Our target is a transglycosylase, with this sequence: MRNEIICDKCKLIISKFEIKTHIITQDEKGIDVQESYFQCPTCGKKYTILISDRKLRLLIQKRVLCLKKIQKAKNKKDEAAMIRNKKKHDRIEKEISDWQGMLTKKYAGK

We start from a minibinder of 74 residues: QERSFTIEIDELFEIAARSDDEEIRRLLREVSGESASEAARRRIARRFGTGSSAAYAQLLLSLLFRNQLLGPVQ

At the site, the binder's first strand pairs backbone to backbone with the target stretch from S15 to T21. The binder's fourth helix lies across a largely hydrophobic patch formed by target I5, F17, I19, F38, Y47 and I49, and its far end reaches the target helices carrying I60, R63, V64, S97 and Q100.

Every structure and outcome here comes from a prediction, with nothing measured at the bench. Substitutions always refer to the binder, and each trial is built on and compared with the current lead, initially the starting design.

## Trial 1: F48L/L61R

With F48L/L61R, predicted affinity falls sharply. Binder L61, in the fourth helix, nestles among target I19, F38 and I49. Arginine keeps only I49, adding a hydrogen bond to its backbone, and the binder settles into a different position. Position 48, in the third helix, goes from no consistent contact to grazing target R2 and N3. A charge in a hydrophobic patch is the likelier culprit, though the pair leaves that unproven.

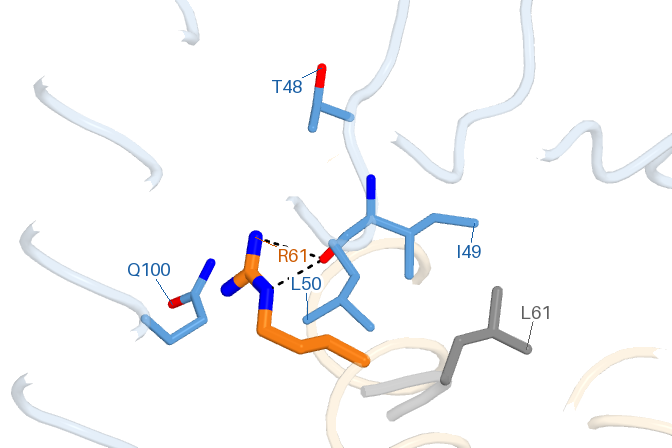
L61R near target T48, I49, L50 and Q100, with the old binder laid onto the new pose; the old side chain is gray, the new one orange and the target's residues blue. Here and below, any dashes link polar atoms that lie close in one sampled model; the discussion ignores those that don't recur across predictions.

## Trial 2: R66M/P72R

R66M/P72R is predicted to be neutral. Late in the fourth helix, methionine trades the arginine's hydrogen bonds to target S97 and Q100 for a nonpolar contact with I60. In the binder's tail, R72 gives up the proline's contact with target T21. Either these contacts matter little, or gains offset losses.

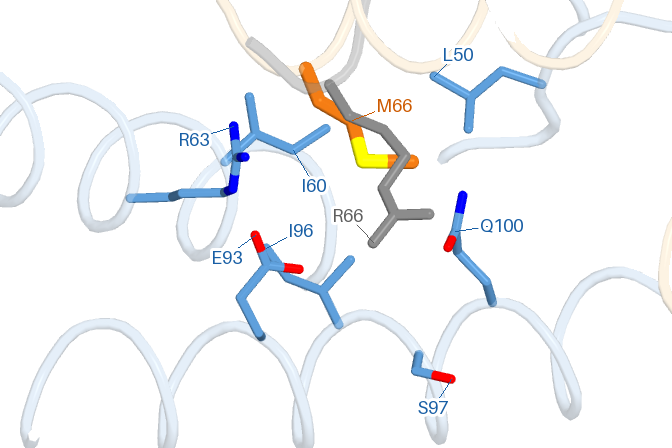
R66M among target I60, R63, S97 and Q100.

## Trial 3: Q68D

Q68D underperforms in silico. Just past the fourth helix, binder Q68 rests against target I60 and V64, which aspartate hardly reaches. A shorter, charged side chain probably makes a poor cover for two hydrophobic residues, and here no second substitution clouds the comparison.

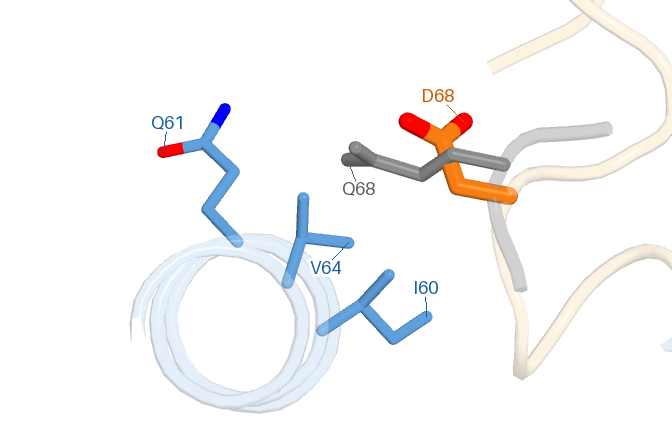
Q68D beside target I60, Q61 and V64.

## Trial 4: A57L

A57L is predicted to be tolerated. From the fourth helix, alanine already meets target I5 and F17, and leucine extends to F38 as well. There seems to be room for the larger side chain, but filling it brings no clear gain.

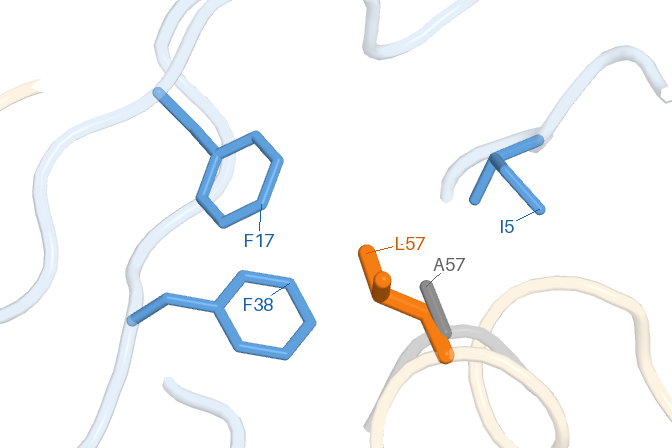
A57L with target I5, F17 and F38.

## Trial 5: E2Q/Q58M

Predicted affinity decreases with E2Q/Q58M. Near the binder's N-terminus, Q2 preserves the glutamate's contacts with target K20 and H22 and its hydrogen bond to Y37. In the fourth helix, M58 lies against target F38 and Y47, but lacks the amide with which glutamine bonds to the T48 backbone. That lost bond is a plausible cause, although removing a negative charge beside target K20 could also contribute.

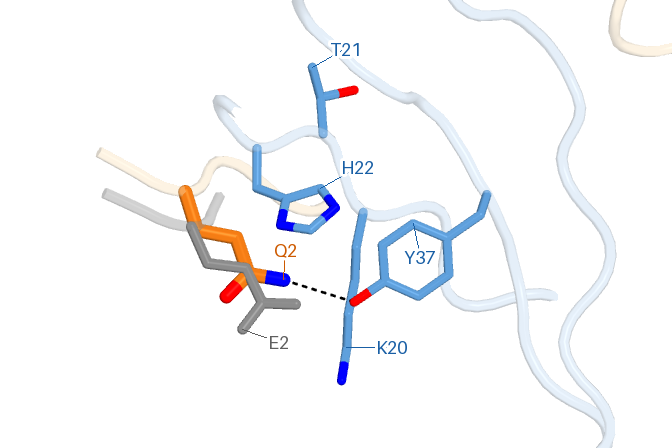
E2Q near target K20, H22 and Y37.

## Trial 6: V31A

V31A outperforms in silico and becomes the current lead. In the second helix, valine only brushes target I5, and alanine only brushes R2. Elsewhere, binder S52 gains a hydrogen bond to target D8 and binder S53 meets target I5, while a few contacts along the fourth helix disappear. Similar changes accompany trials that bring no improvement, so the contacts do not explain this gain.

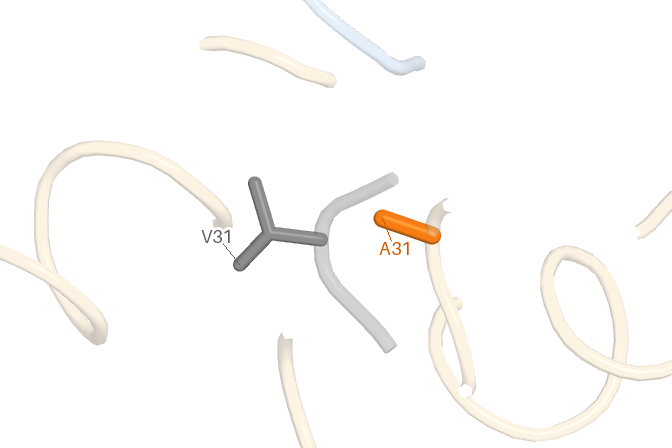
V31A, with the old binder laid onto the new pose and no target residue close enough to draw.

## Trial 7: T6S

T6S leaves predicted affinity about the same. In the binder's strand, threonine leans on target K16, whereas serine, a methyl group smaller, only skims K16, F17 and E18. That methyl appears dispensable, perhaps because the strand holds mainly through its backbone.

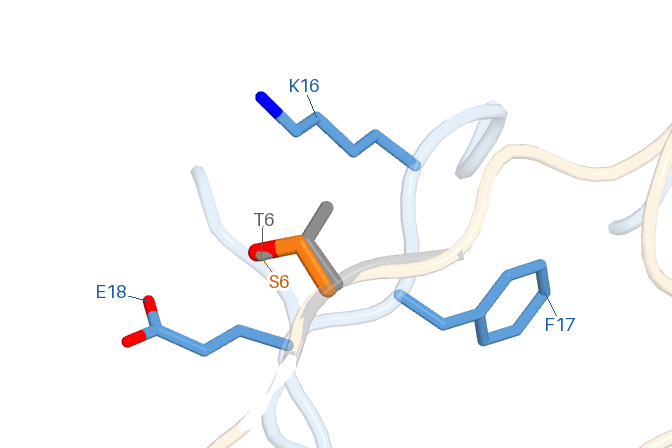
T6S opposite target K16, F17 and E18.

## Trial 8: S52N/P72Q

S52N/P72Q is predicted to be deleterious. In the loop before the fourth helix, asparagine replaces the serine's hydrogen bond to target D8 with backbone pairing and packing at target I6. Neighbouring binder S53 loses its hold on target I5 and I6, and Q72 in the tail no longer touches target T21. Trial 2 tolerates losing that proline, which hints at the loop, but neither substitution is isolated.

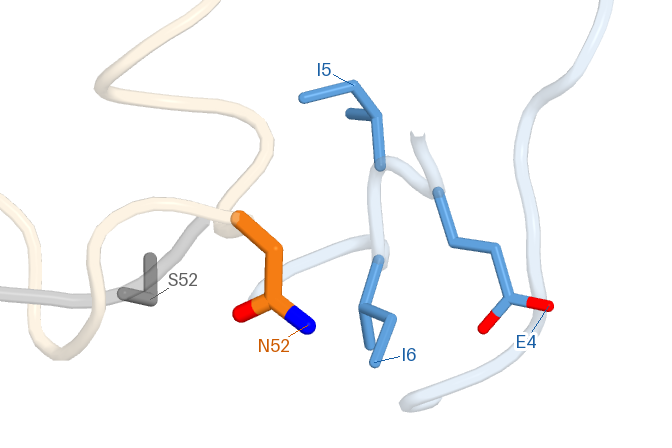
S52N beside target E4, I5 and I6, with the old binder laid onto the new pose.

## Trial 9: S52R/S62M

Predicted affinity holds steady with S52R/S62M. Binder R52 pairs through its backbone with target E4 and I6. In the fourth helix, methionine exchanges the serine's contact with target I49 for glancing ones with I49, L50 and Q100. The bond from position 52 to target D8 and the same binder S53 contacts vanish again, so those losses alone cannot readily explain trial 8.

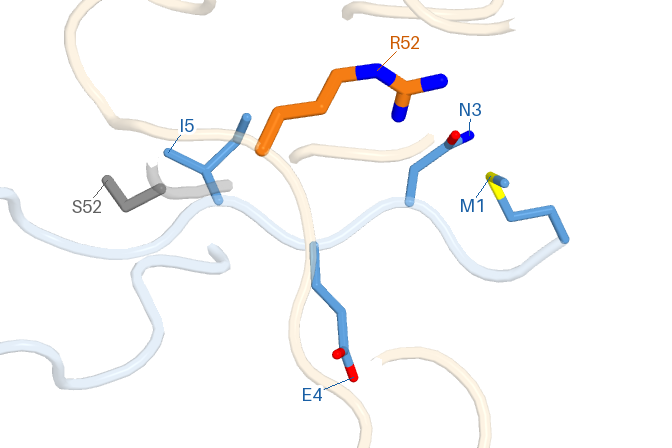
S52R near target M1, N3, E4 and I5.

## Trial 10: A57L

Tried on the lead carrying V31A, A57L is again predicted to be neutral. Leucine adds target F38 to the alanine's partners, I5 and F17. Binder I7 also gains contacts with target F17 and I19, while binder F65 loses I19. More hydrophobic contact does not automatically mean tighter predicted binding.

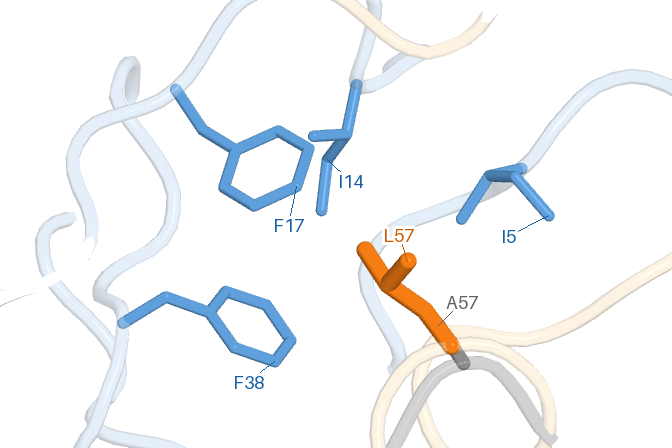
A57L with target I5, I14, F17 and F38.

## Trial 11: S52V/R66K

The pair S52V/R66K is predicted to be tolerated. Valine drops the loop's hydrogen bond to target D8, pairs through its backbone with E4 and I6, and touches I5. At position 66, lysine keeps the hydrogen bond to target Q100, loses S97 and moves from I96 to L50. Both positions appear to have more than one workable arrangement.

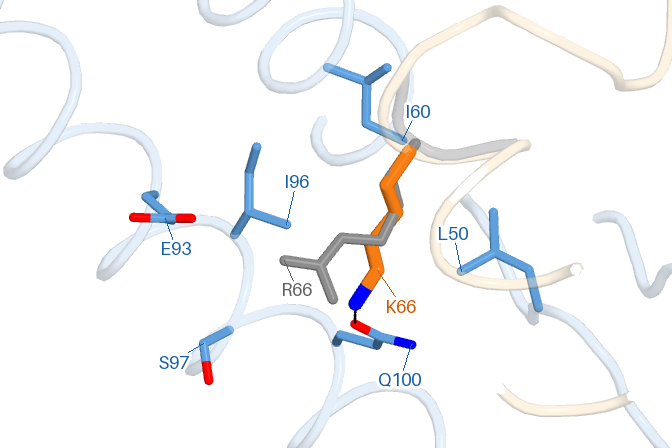
R66K among target L50, I96, S97 and Q100.

## Trial 12: F13H/S62M

Predicted affinity rises with F13H/S62M, and both substitutions join V31A in the current lead. In the first helix, F13 has no lasting contact in the previous lead, whereas histidine lies against target R2. Binder M62 again makes only light contact with target I49, L50 and Q100, where serine rested on I49.

Meanwhile, binder I44 meets target M1, and binder Y56 meets target R2 and I5. Closer engagement of the target's N-terminus may explain the gain, but neither substitution is tested alone, so the credit belongs to the pair.

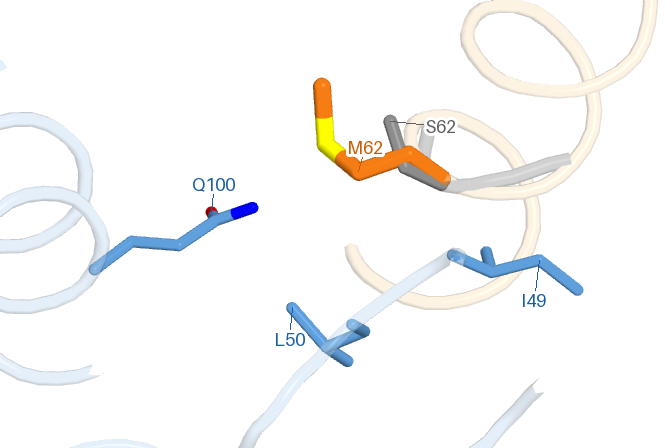
S62M beside target I49, L50 and Q100.

## Trial 13: A57L

On this new lead, A57L makes little difference to predicted affinity. Leucine once more reaches target F38 in addition to I5 and F17, while farther along the helix binder N67 loses its hydrogen bond to target R63. Across three backgrounds, alanine appears sufficient here.

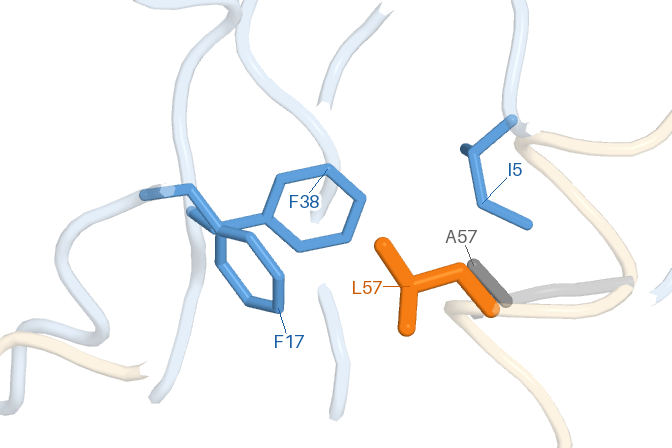
A57L next to target I5, F17 and F38.

## Trial 14: E8T/A54P

E8T/A54P is predicted to be damaging. At the end of the binder's strand, threonine still touches target K16 but cannot complement its charge as glutamate can. Near the start of the fourth helix, proline keeps the alanine's contact with target Y47 and adds I6. The binder repositions, and its H13 and I44 lose target R2 and M1. Proline's constrained backbone could drive that movement, though the lost charge may matter too.

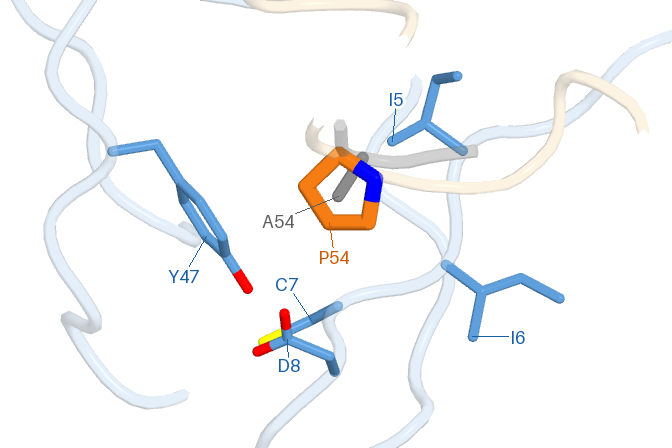
A54P near target I6, D8 and Y47.

## Trial 15: F5M/Y56A

F5M/Y56A underperforms in silico by a wide margin. In the strand, methionine retains both the backbone pairing and the side-chain contact that phenylalanine makes with target I19. In the fourth helix, alanine loses everything the tyrosine touches: target M1, R2 and I5. Binder R41 and I44 also let go of target M1. Removing the broad tyrosine ring seems the stronger explanation, though a cost from F5M cannot be excluded.

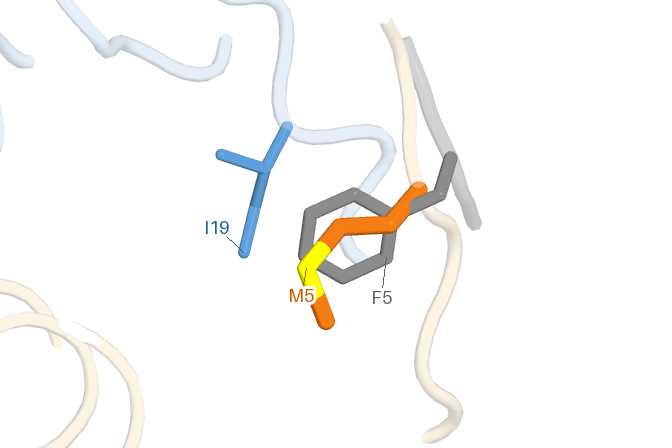
F5M against target I19.

## Trial 16: A54R/Q58I

Predicted affinity decreases steeply with A54R/Q58I, both in the fourth helix. Arginine touches target Y47, as alanine does. Glutamine at 58 fits against target F38 and Y47 and bonds to the T48 backbone, whereas isoleucine loses the bond and only grazes F38, T48 and I49. Binder R41 and I44 lose target M1 too. As in trial 5, a nonpolar residue may suit position 58 poorly, although the bulky arginine could share the blame.

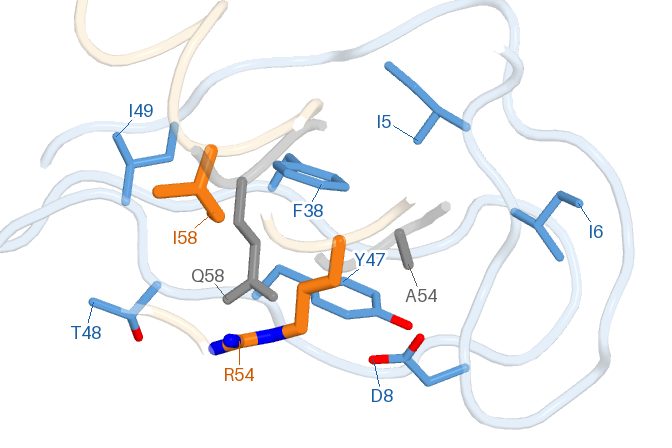
Q58I and A54R with target I6, D8, F38, Y47, T48 and I49.

## Trial 17: I9K

I9K is predicted to be neutral. At the start of the first helix, lysine keeps the isoleucine's contact with target I5 and its backbone pairing with S15. It gives up target F17 but gains a salt bridge to E4 and a hydrogen bond to the N3 backbone. Polar partners within reach probably compensate for the lost hydrophobic contact.

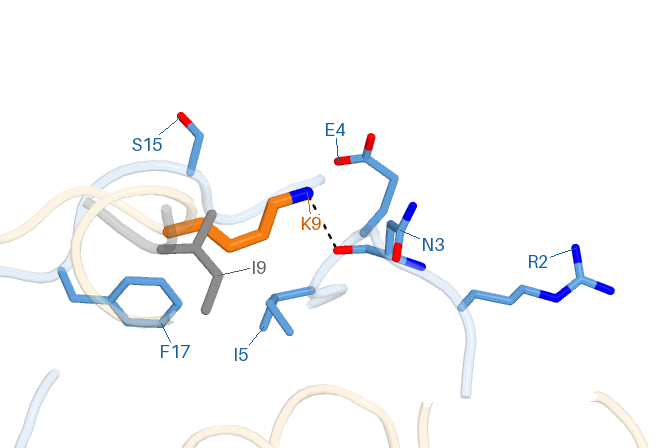
I9K among target N3, E4, I5, S15 and F17.

## Trial 18: D21Y/Q58L

D21Y/Q58L is predicted to be strongly deleterious. In the loop after the first helix, tyrosine replaces the aspartate's salt bridge to target R63 with hydrogen bonds to R63 and E93. Binder L58 contacts target F38, Y47 and I49 but cannot bond to the T48 backbone, and several contacts with target M1 disappear. Methionine, isoleucine and leucine at 58 all accompany a predicted decline, suggesting that the amide matters. Each comes with a second substitution, however, and here the lost salt bridge may also be costly.

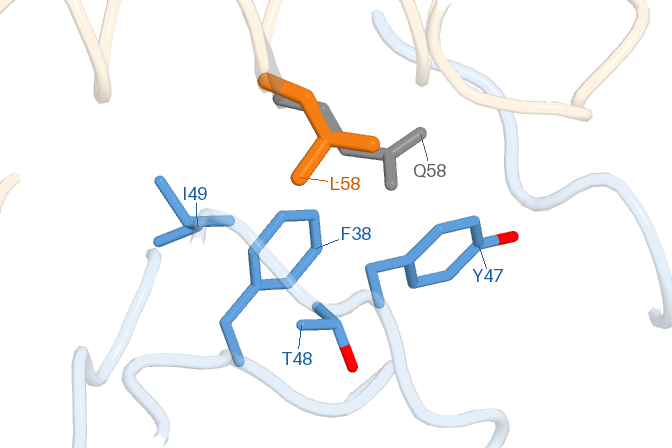
Q58L against target F38, Y47, T48 and I49.

## Trial 19: S37N

With S37N, predicted affinity is essentially unchanged. Neither serine nor asparagine engages the target from this spot in the third helix, which fits a neutral exchange of small polar residues. Binder H13 and I44 lose target R2 and M1 without evident penalty, so we should not lean too heavily on either contact.

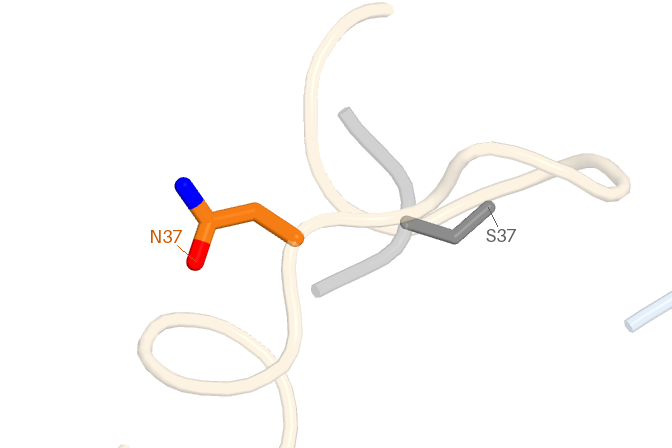
S37N, with no target residue close enough to draw.

## What this target wants

The best design overall is the lead from trial 12, which carries F13H/V31A/S62M: QERSFTIEIDELHEIAARSDDEEIRRLLREASGESASEAARRRIARRFGTGSSAAYAQLLLMLLFRNQLLGPVQ

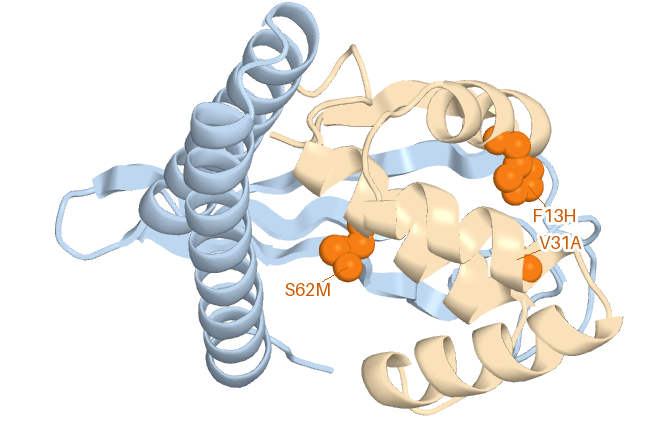
The whole final complex, with the target pale blue, the binder pale orange and the side chains that differ from the start as orange spheres.

This design outperforms the start in silico, and its interface is modelled with confidence. Binder R3, F5, I7 and I9 pair through their backbones with target T21, I19, F17 and S15, while binder A57, L61 and F65 cover the hydrophobic patch.

On the binder, the predictions favor a hydrophobic residue at 61, glutamine at 58 to bond with the target T48 backbone, and a large aromatic at 56 against target M1, R2 and I5. They also lean toward alanine at 54 and an acid at 21 facing target R63. All of these are inferences from paired substitutions. Single substitutions support glutamine over aspartate at 68, beside target I60 and V64, and alanine over valine at 31. Histidine at 13 and methionine at 62 are favored as a pair.

There is latitude for serine at 6, lysine at 9, asparagine at 37 and leucine at 57, and apparently some at 52 and 66. What the predictions disfavor is charge against the hydrophobic surfaces, stripping away the ring at 56, and trading the hydrogen-bonding side chain at 58 for a purely nonpolar one.